Reading nanobody substitutions against ribonuclease VapC

The target is the bacterial ribonuclease VapC.

Target sequence: MSVLLDTHVWVWWLTARSPLPARERDALDALAGRRDLCLSAISLWEAQMLHSKARLEIPLALADWLEQAADERMLTVLPLDTAVVLALESLPRSFHGDPADRLIVATARSRRMPLATHDAAIRRSRAVPLWKA

Starting nanobody, numbered sequentially along the chain: QWQLVESGGGLVQAGGSLRLSCTASGFQLSNTFVGWYRQTAGNEREWVAFIHGIGIKRYADSVKGRFTISRDNAKNTVYLQMNSLKPEDTAVYYCAALDLRPGGGRRVDAYWGQGTPVTVSS

Every structure and every change in binding described here is computed, not measured.

The starting nanobody, our first template, has no reliably modelled position on the target. Does changing its CDR3 residue Leu98 to Asp hurt binding?

Prediction: Yes, it hurts binding. The mutant cannot be placed reliably either, so no contact explains the loss. Leu98 stays.

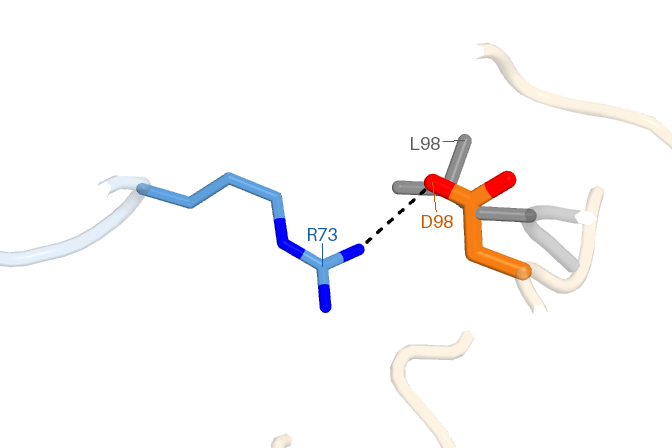
Leu98 to Asp near target Arg73, with the old binder laid onto the new pose, the old side chain gray, the new one orange and target residues blue. Only one of the repeated predictions is pictured each time, with dashes for its possible hydrogen bonds; the description keeps to bonds found in a majority of the models.

Do Phe33 to Leu in CDR1 and Ile54 to Leu in CDR2, made together, favour or disfavour binding?

Prediction: They disfavour it. Both positions remain hydrophobic, but the pose is still uncertain and neither substitution can be blamed alone. The template is unchanged.

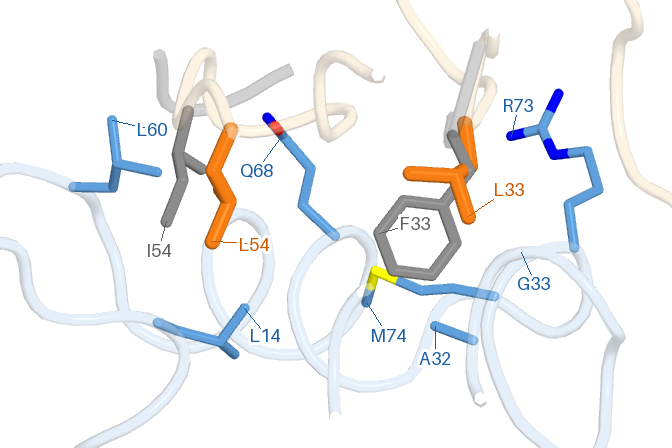
Phe33 to Leu and Ile54 to Leu, with the old binder overlaid on the new pose, near target Leu14, Ala32, Gln68 and Met74.

How does Leu98 to Phe, which puts an aromatic ring in CDR3, change binding?

Prediction: It erodes binding. There is no trustworthy pose to show why, and the substitution is dropped.

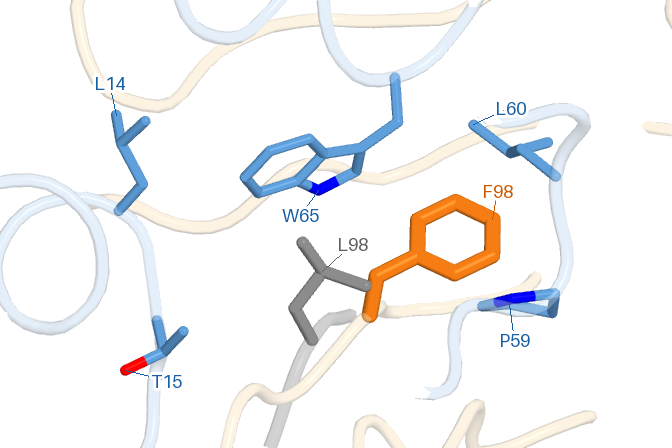
Leu98 to Phe, with target Leu14, Thr15, Pro59, Leu60 and Trp65.

Does Thr32 to Phe, a much bulkier side chain in CDR1, hurt binding?

Prediction: Yes, it does. The nanobody's placement remains unsettled, leaving the cause open, and the template keeps Thr32.

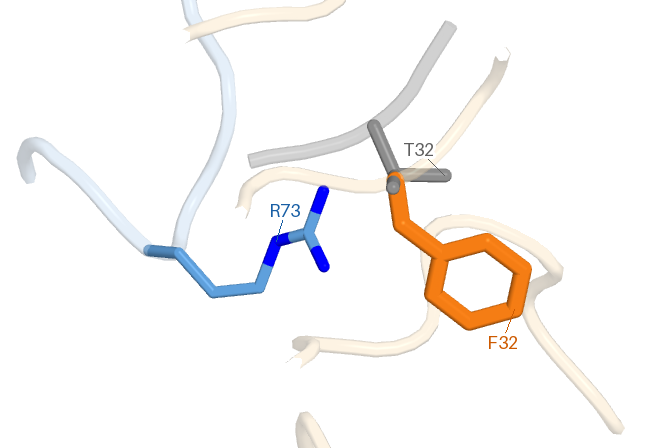
Thr32 to Phe near target Arg73, with the old binder overlaid on the new pose.

Does Leu98 to Arg, which adds a positive charge to CDR3, favour or disfavour binding?

Prediction: It disfavours binding, again without a dependable pose. Leucine is retained, having outperformed an acidic, an aromatic and a basic residue, which suggests that a medium-sized aliphatic side chain suits this position.

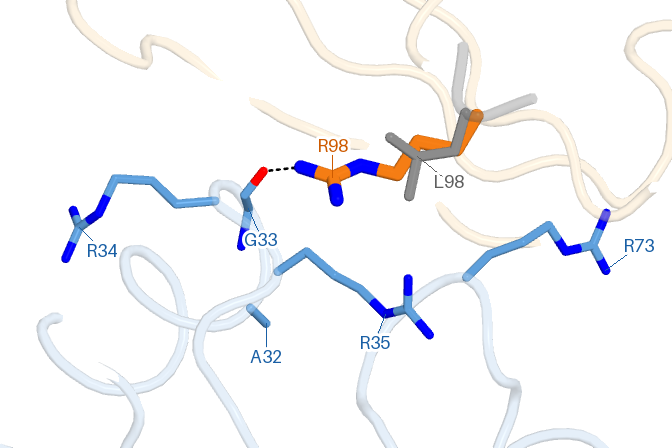
Leu98 to Arg, with the old binder overlaid on the new pose, near target Arg34, Arg35 and Arg73.

Further along CDR3, the partners of Arg107 are equally uncertain. How does Arg107 to Phe change binding?

Prediction: It boosts binding, and the complex can now be modelled with confidence. Phe107 rests against target Arg55. A plausible reason is that an uncharged side chain can lie along an arginine, whereas another arginine would be repelled. This mutant becomes the template.

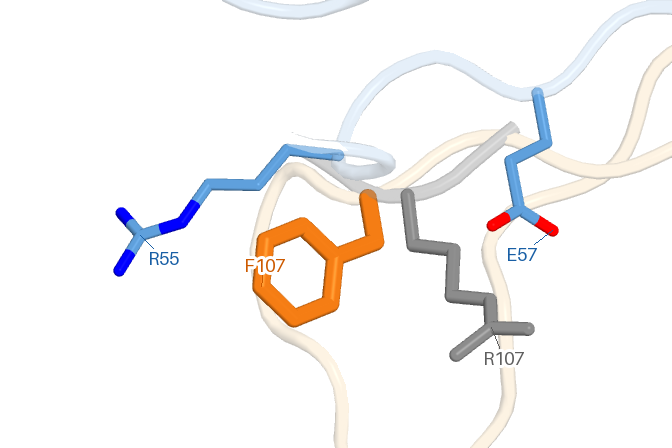
Arg107 to Phe, with target Arg55 and Glu57.

With that ring lying against target Arg55, does Phe107 to Met hurt binding?

Prediction: No, binding is essentially unchanged. Met107 keeps the contact with target Arg55 and also reaches Ala54, so the position seems to need a sizeable nonpolar group that need not be aromatic. The template keeps Phe107.

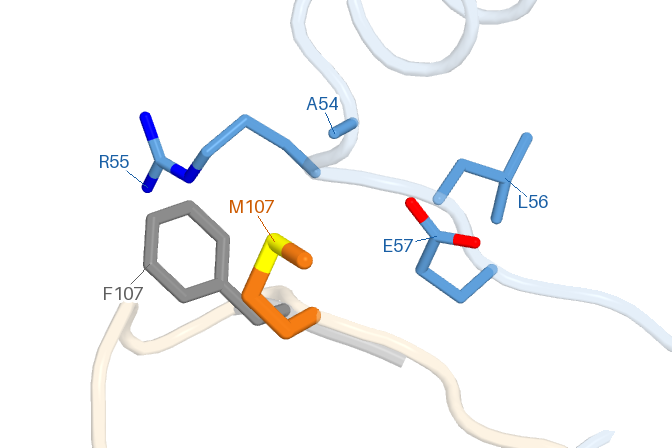
Phe107 to Met, with target Ala54, Arg55, Leu56 and Glu57.

The neighbouring CDR3 residue, Arg106, touches target His8 and forms a hydrogen bond with it. Does Arg106 to Leu favour or disfavour binding?

Prediction: It favours binding. Leu106 nestles against target His8, Val11 and Leu50, and its backbone forms a hydrogen bond with Arg55. Covering this largely nonpolar patch apparently outweighs losing both the hydrogen bond to His8 and a contact between binder Phe27 and target Arg17. Leu106 is carried forward.

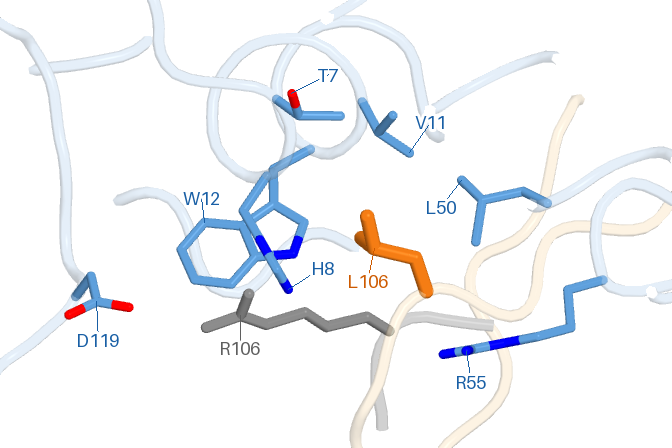
Arg106 to Leu, with target His8, Val11, Leu50 and Arg55.

Also in CDR3, Asp99 forms a salt bridge with target Arg17, while Asp109 lies against target Glu57, which shares its negative charge. How do Asp99 to Val and Asp109 to Glu together change binding?

Prediction: They boost it greatly, and both enter the template. Val99 lies against target Arg17 in place of the salt bridge, while Glu109 remains near the like charge of Glu57 but no longer presses against it. Binder Phe27 regains target Arg17 and binder His52 gains a hydrogen bond to the backbone of target Gln68, although binder Leu98 leaves target Thr15. Nonpolar contact around Arg17 may be worth more than the salt bridge, but the effects of the two substitutions cannot be separated.

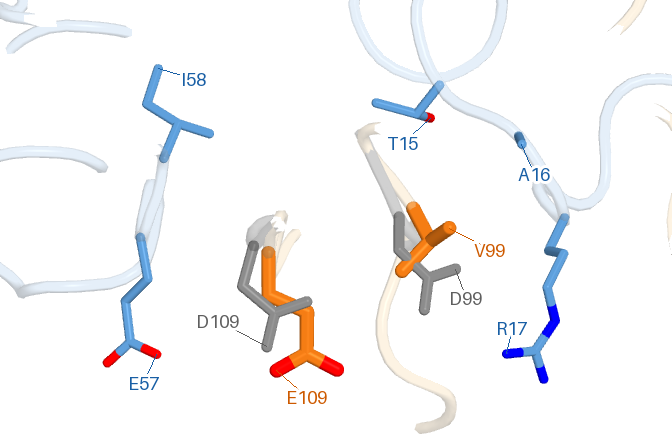
Asp99 to Val and Asp109 to Glu, with target Ala16, Arg17 and Glu57.

In CDR1, Thr32 now sits against target Leu14, Thr15 and Ala16. Does Thr32 to Met hurt binding?

Prediction: Yes, severely. Met32 still meets target Thr15 and Ala16 but not Leu14. Elsewhere, binder Phe27 loses target Arg17, binder Ile54 loses target Gly33, and the backbone hydrogen bond between binder Ala110 and target Glu57 disappears. Such scattered losses suggest that the longer side chain lacks room and shifts the whole nanobody. It is not kept.

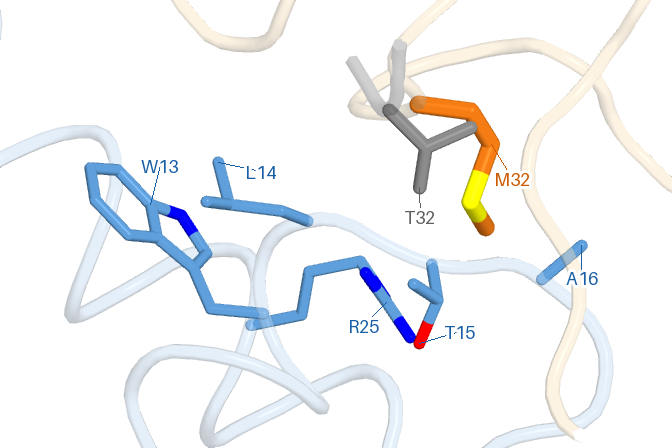
Thr32 to Met, with target Leu14, Thr15, Ala16 and Arg25.

Leu100 in CDR3 touches target Ser18 and Pro19 and shares a backbone hydrogen bond with Ala16. Does Leu100 to Val favour or disfavour binding?

Prediction: It does neither. Val100 keeps the side-chain contacts, which may be enough, though the hydrogen bond is gone. Binder Phe33 and Ile54 lose touch with target Gln68 and Asp29 respectively, and binder Arg58 nears the like charge of target Arg73, all without evident net cost. Leu100 stays.

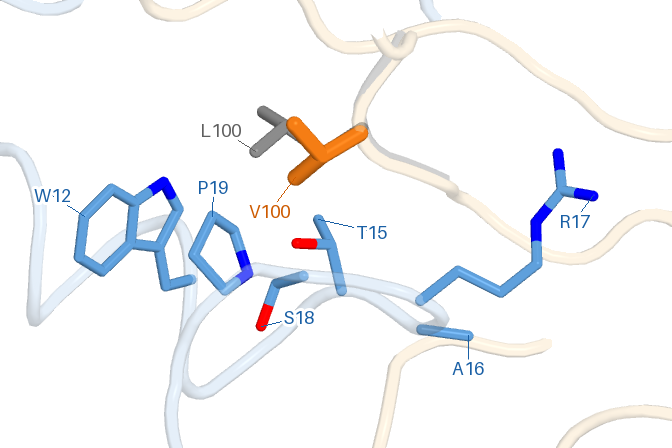
Leu100 to Val, with target Trp12, Ala16, Ser18 and Pro19.

Ile56 in CDR2 contacts target Asp71 and Arg73, and Leu106 in CDR3 covers target His8, Val11 and Leu50. How do Ile56 to Trp and Leu106 to Val together change binding?

Prediction: They erode it. Trp56 meets target Arg73 and Met74, Val106 reaches the same patch as leucine, and binder Ile54 loses target Ala32 and Gly33. The large indole may displace its CDR2 neighbour, or the shorter valine may fill its patch less well. Neither substitution is adopted.

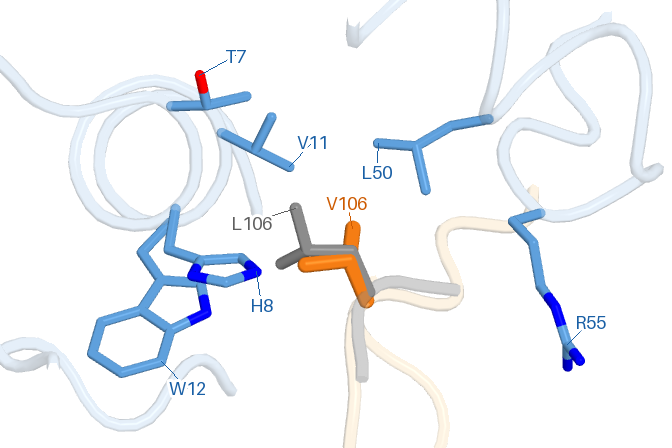
Leu106 to Val, with target His8, Val11, Leu50 and Arg55.

Phe33 in CDR1 leans on target Gln68, and its backbone forms a hydrogen bond with that of target Leu14. Does Phe33 to Tyr hurt binding?

Prediction: No, binding is about the same. Tyr33 exchanges those interactions for contact with target Leu60, so the site appears able to accommodate either ring. The template keeps Phe33.

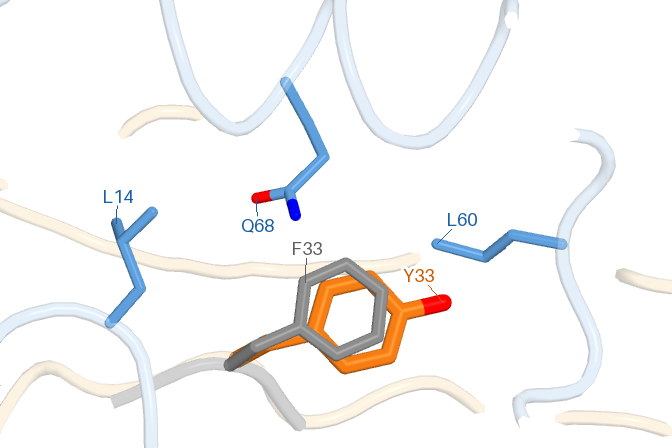
Phe33 to Tyr, with target Leu14, Leu60 and Gln68.

Return to binder Thr32, beside target Leu14, Thr15 and Ala16. Does Thr32 to Ala favour or disfavour binding?

Prediction: It favours binding. Ala32 touches only target Thr15 and Ala16. Next to it, binder Asn31 trades close packing with target Asp29 for Trp13, and binder Ile54 loses target Gly33. Given the poorer results with methionine and phenylalanine, a small residue probably lets CDR1 settle more comfortably against the target. Ala32 joins the template.

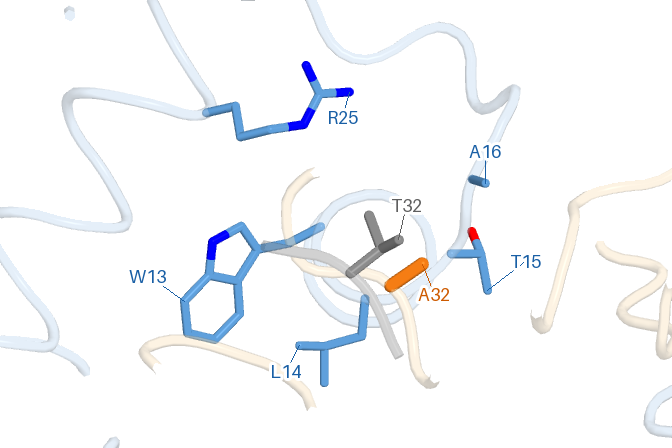
Thr32 to Ala, with target Trp13, Leu14, Thr15 and Ala16.

Ile54 in CDR2 touches target Asp29, Ala32 and Met74, while Glu109 in CDR3 remains near the negative charge of target Glu57. How do Ile54 to Asn and Glu109 to Leu together change binding?

Prediction: They erode it sharply. Leu109 lies against target Glu57 without the repulsion, but Asn54 retains only target Asp29. Binder Asn31 and Ile56 lose target Trp13 and Asp71 respectively, and binder Tyr37 loses its hydrogen bond to the backbone of target Pro59. New contacts from binder Phe50 to target Gln68 and from binder Leu98 to target Trp65 do not compensate. Lost hydrophobic contact at position 54 is a plausible cause, though Leu109 could also contribute. The template stands.

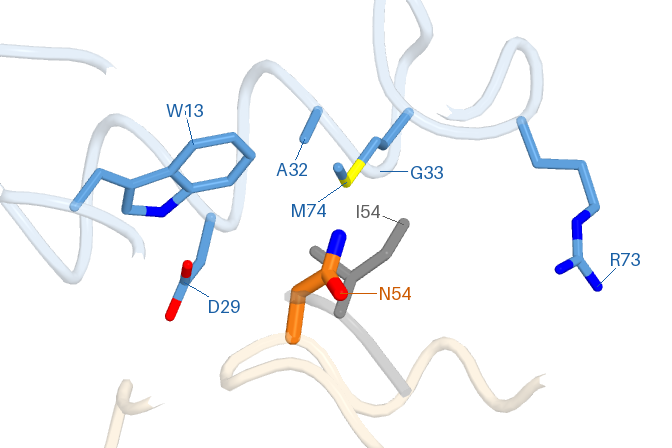
Ile54 to Asn, with target Asp29, Ala32, Gly33 and Met74.

In the current template, Phe33 of CDR1 sits among target Leu14, Trp65, Gln68 and Ala69, and Leu106 of CDR3 still covers target His8, Val11 and Leu50. Does combining Phe33 to Leu with Leu106 to Arg hurt binding?

Prediction: Yes, it does. Leu33 holds on to target Leu14 alone, backbone hydrogen bond included, and Arg106 only grazes target His8 and Arg55. Binder Trp47, Phe50 and Lys57 gain interactions while Phe27, Asn31 and Tyr37 lose some. Arginine has already fared worse than leucine at 106 in a direct comparison, so it probably explains part of the loss, and removing the ring at 33 may add to it. Both substitutions are dropped.

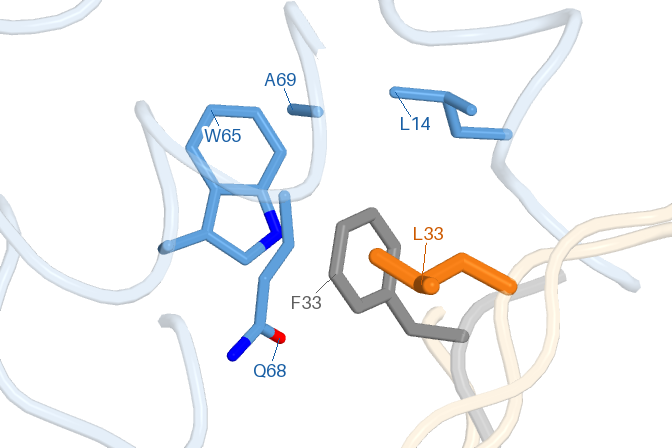
Phe33 to Leu, with target Leu14, Trp65, Gln68 and Ala69.

Leu100 in CDR3 now contacts target Trp12 and Ser18, with its backbone bonded to that of Ala16. Does Leu100 to Ile favour or disfavour binding?

Prediction: It does neither. Ile100 preserves these interactions and adds target Thr15. Binder Arg58 gains a salt bridge with target Asp71 but also approaches target Arg73, effects that may offset each other. Branched aliphatic residues seem interchangeable at position 100, and leucine stays.

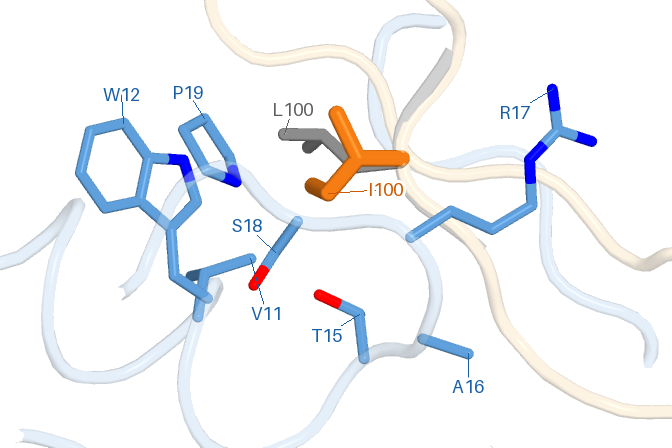
Leu100 to Ile, with target Trp12, Thr15, Ala16 and Ser18.

The best design overall carries Thr32 to Ala, Asp99 to Val, Arg106 to Leu, Arg107 to Phe and Asp109 to Glu. It has a confidently modelled interface and is predicted to bind far better than the starting nanobody.

Final sequence: QWQLVESGGGLVQAGGSLRLSCTASGFQLSNAFVGWYRQTAGNEREWVAFIHGIGIKRYADSVKGRFTISRDNAKNTVYLQMNSLKPEDTAVYYCAALVLRPGGGLFVEAYWGQGTPVTVSS

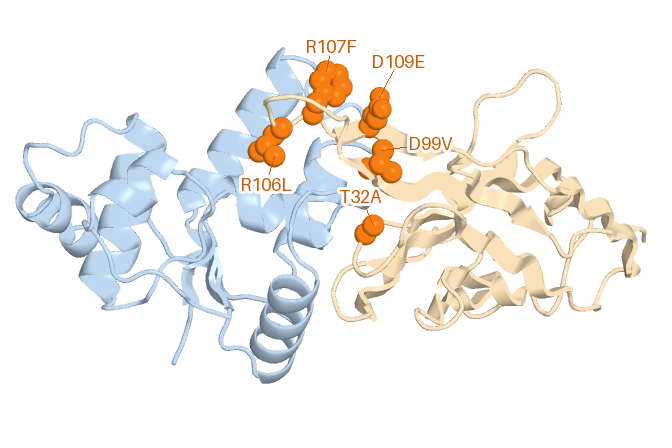
The whole final complex, with the target pale blue, the binder pale orange and the side chains that differ from the start as orange spheres.

Against this target, the predictions favour a CDR3 with a largely nonpolar binding face, even opposite arginines. Binder Val99 lies along target Arg17, Phe or Met at 107 along target Arg55, and Leu106 over target His8, Val11 and Leu50. Leucine is the best residue tried at 98, while Leu, Ile and Val all serve at 100. Backbone hydrogen bonds secure the loop, from binder Leu98 and Leu100 to target Ala16 and from binder Val108 to target Arg55 and Glu57.

In CDR1 the predictions favour a small residue at 32 beside an aromatic one at 33, and in CDR2 they support keeping Ile54 and Ile56 around target Met74. The modelled interface also uses salt bridges from binder Arg58 to target Glu67 and from binder Arg101 to target Glu57, along with framework Tyr37 and Trp112 against target Pro59, though no mutant tests these.

The predictions argue against bulk at binder position 32, arginine at 106 or 107, and Asp, Arg or Phe at 98. Leucine at 33, asparagine at 54 and tryptophan at 56 also look unpromising, with less certainty because each appears only alongside another substitution.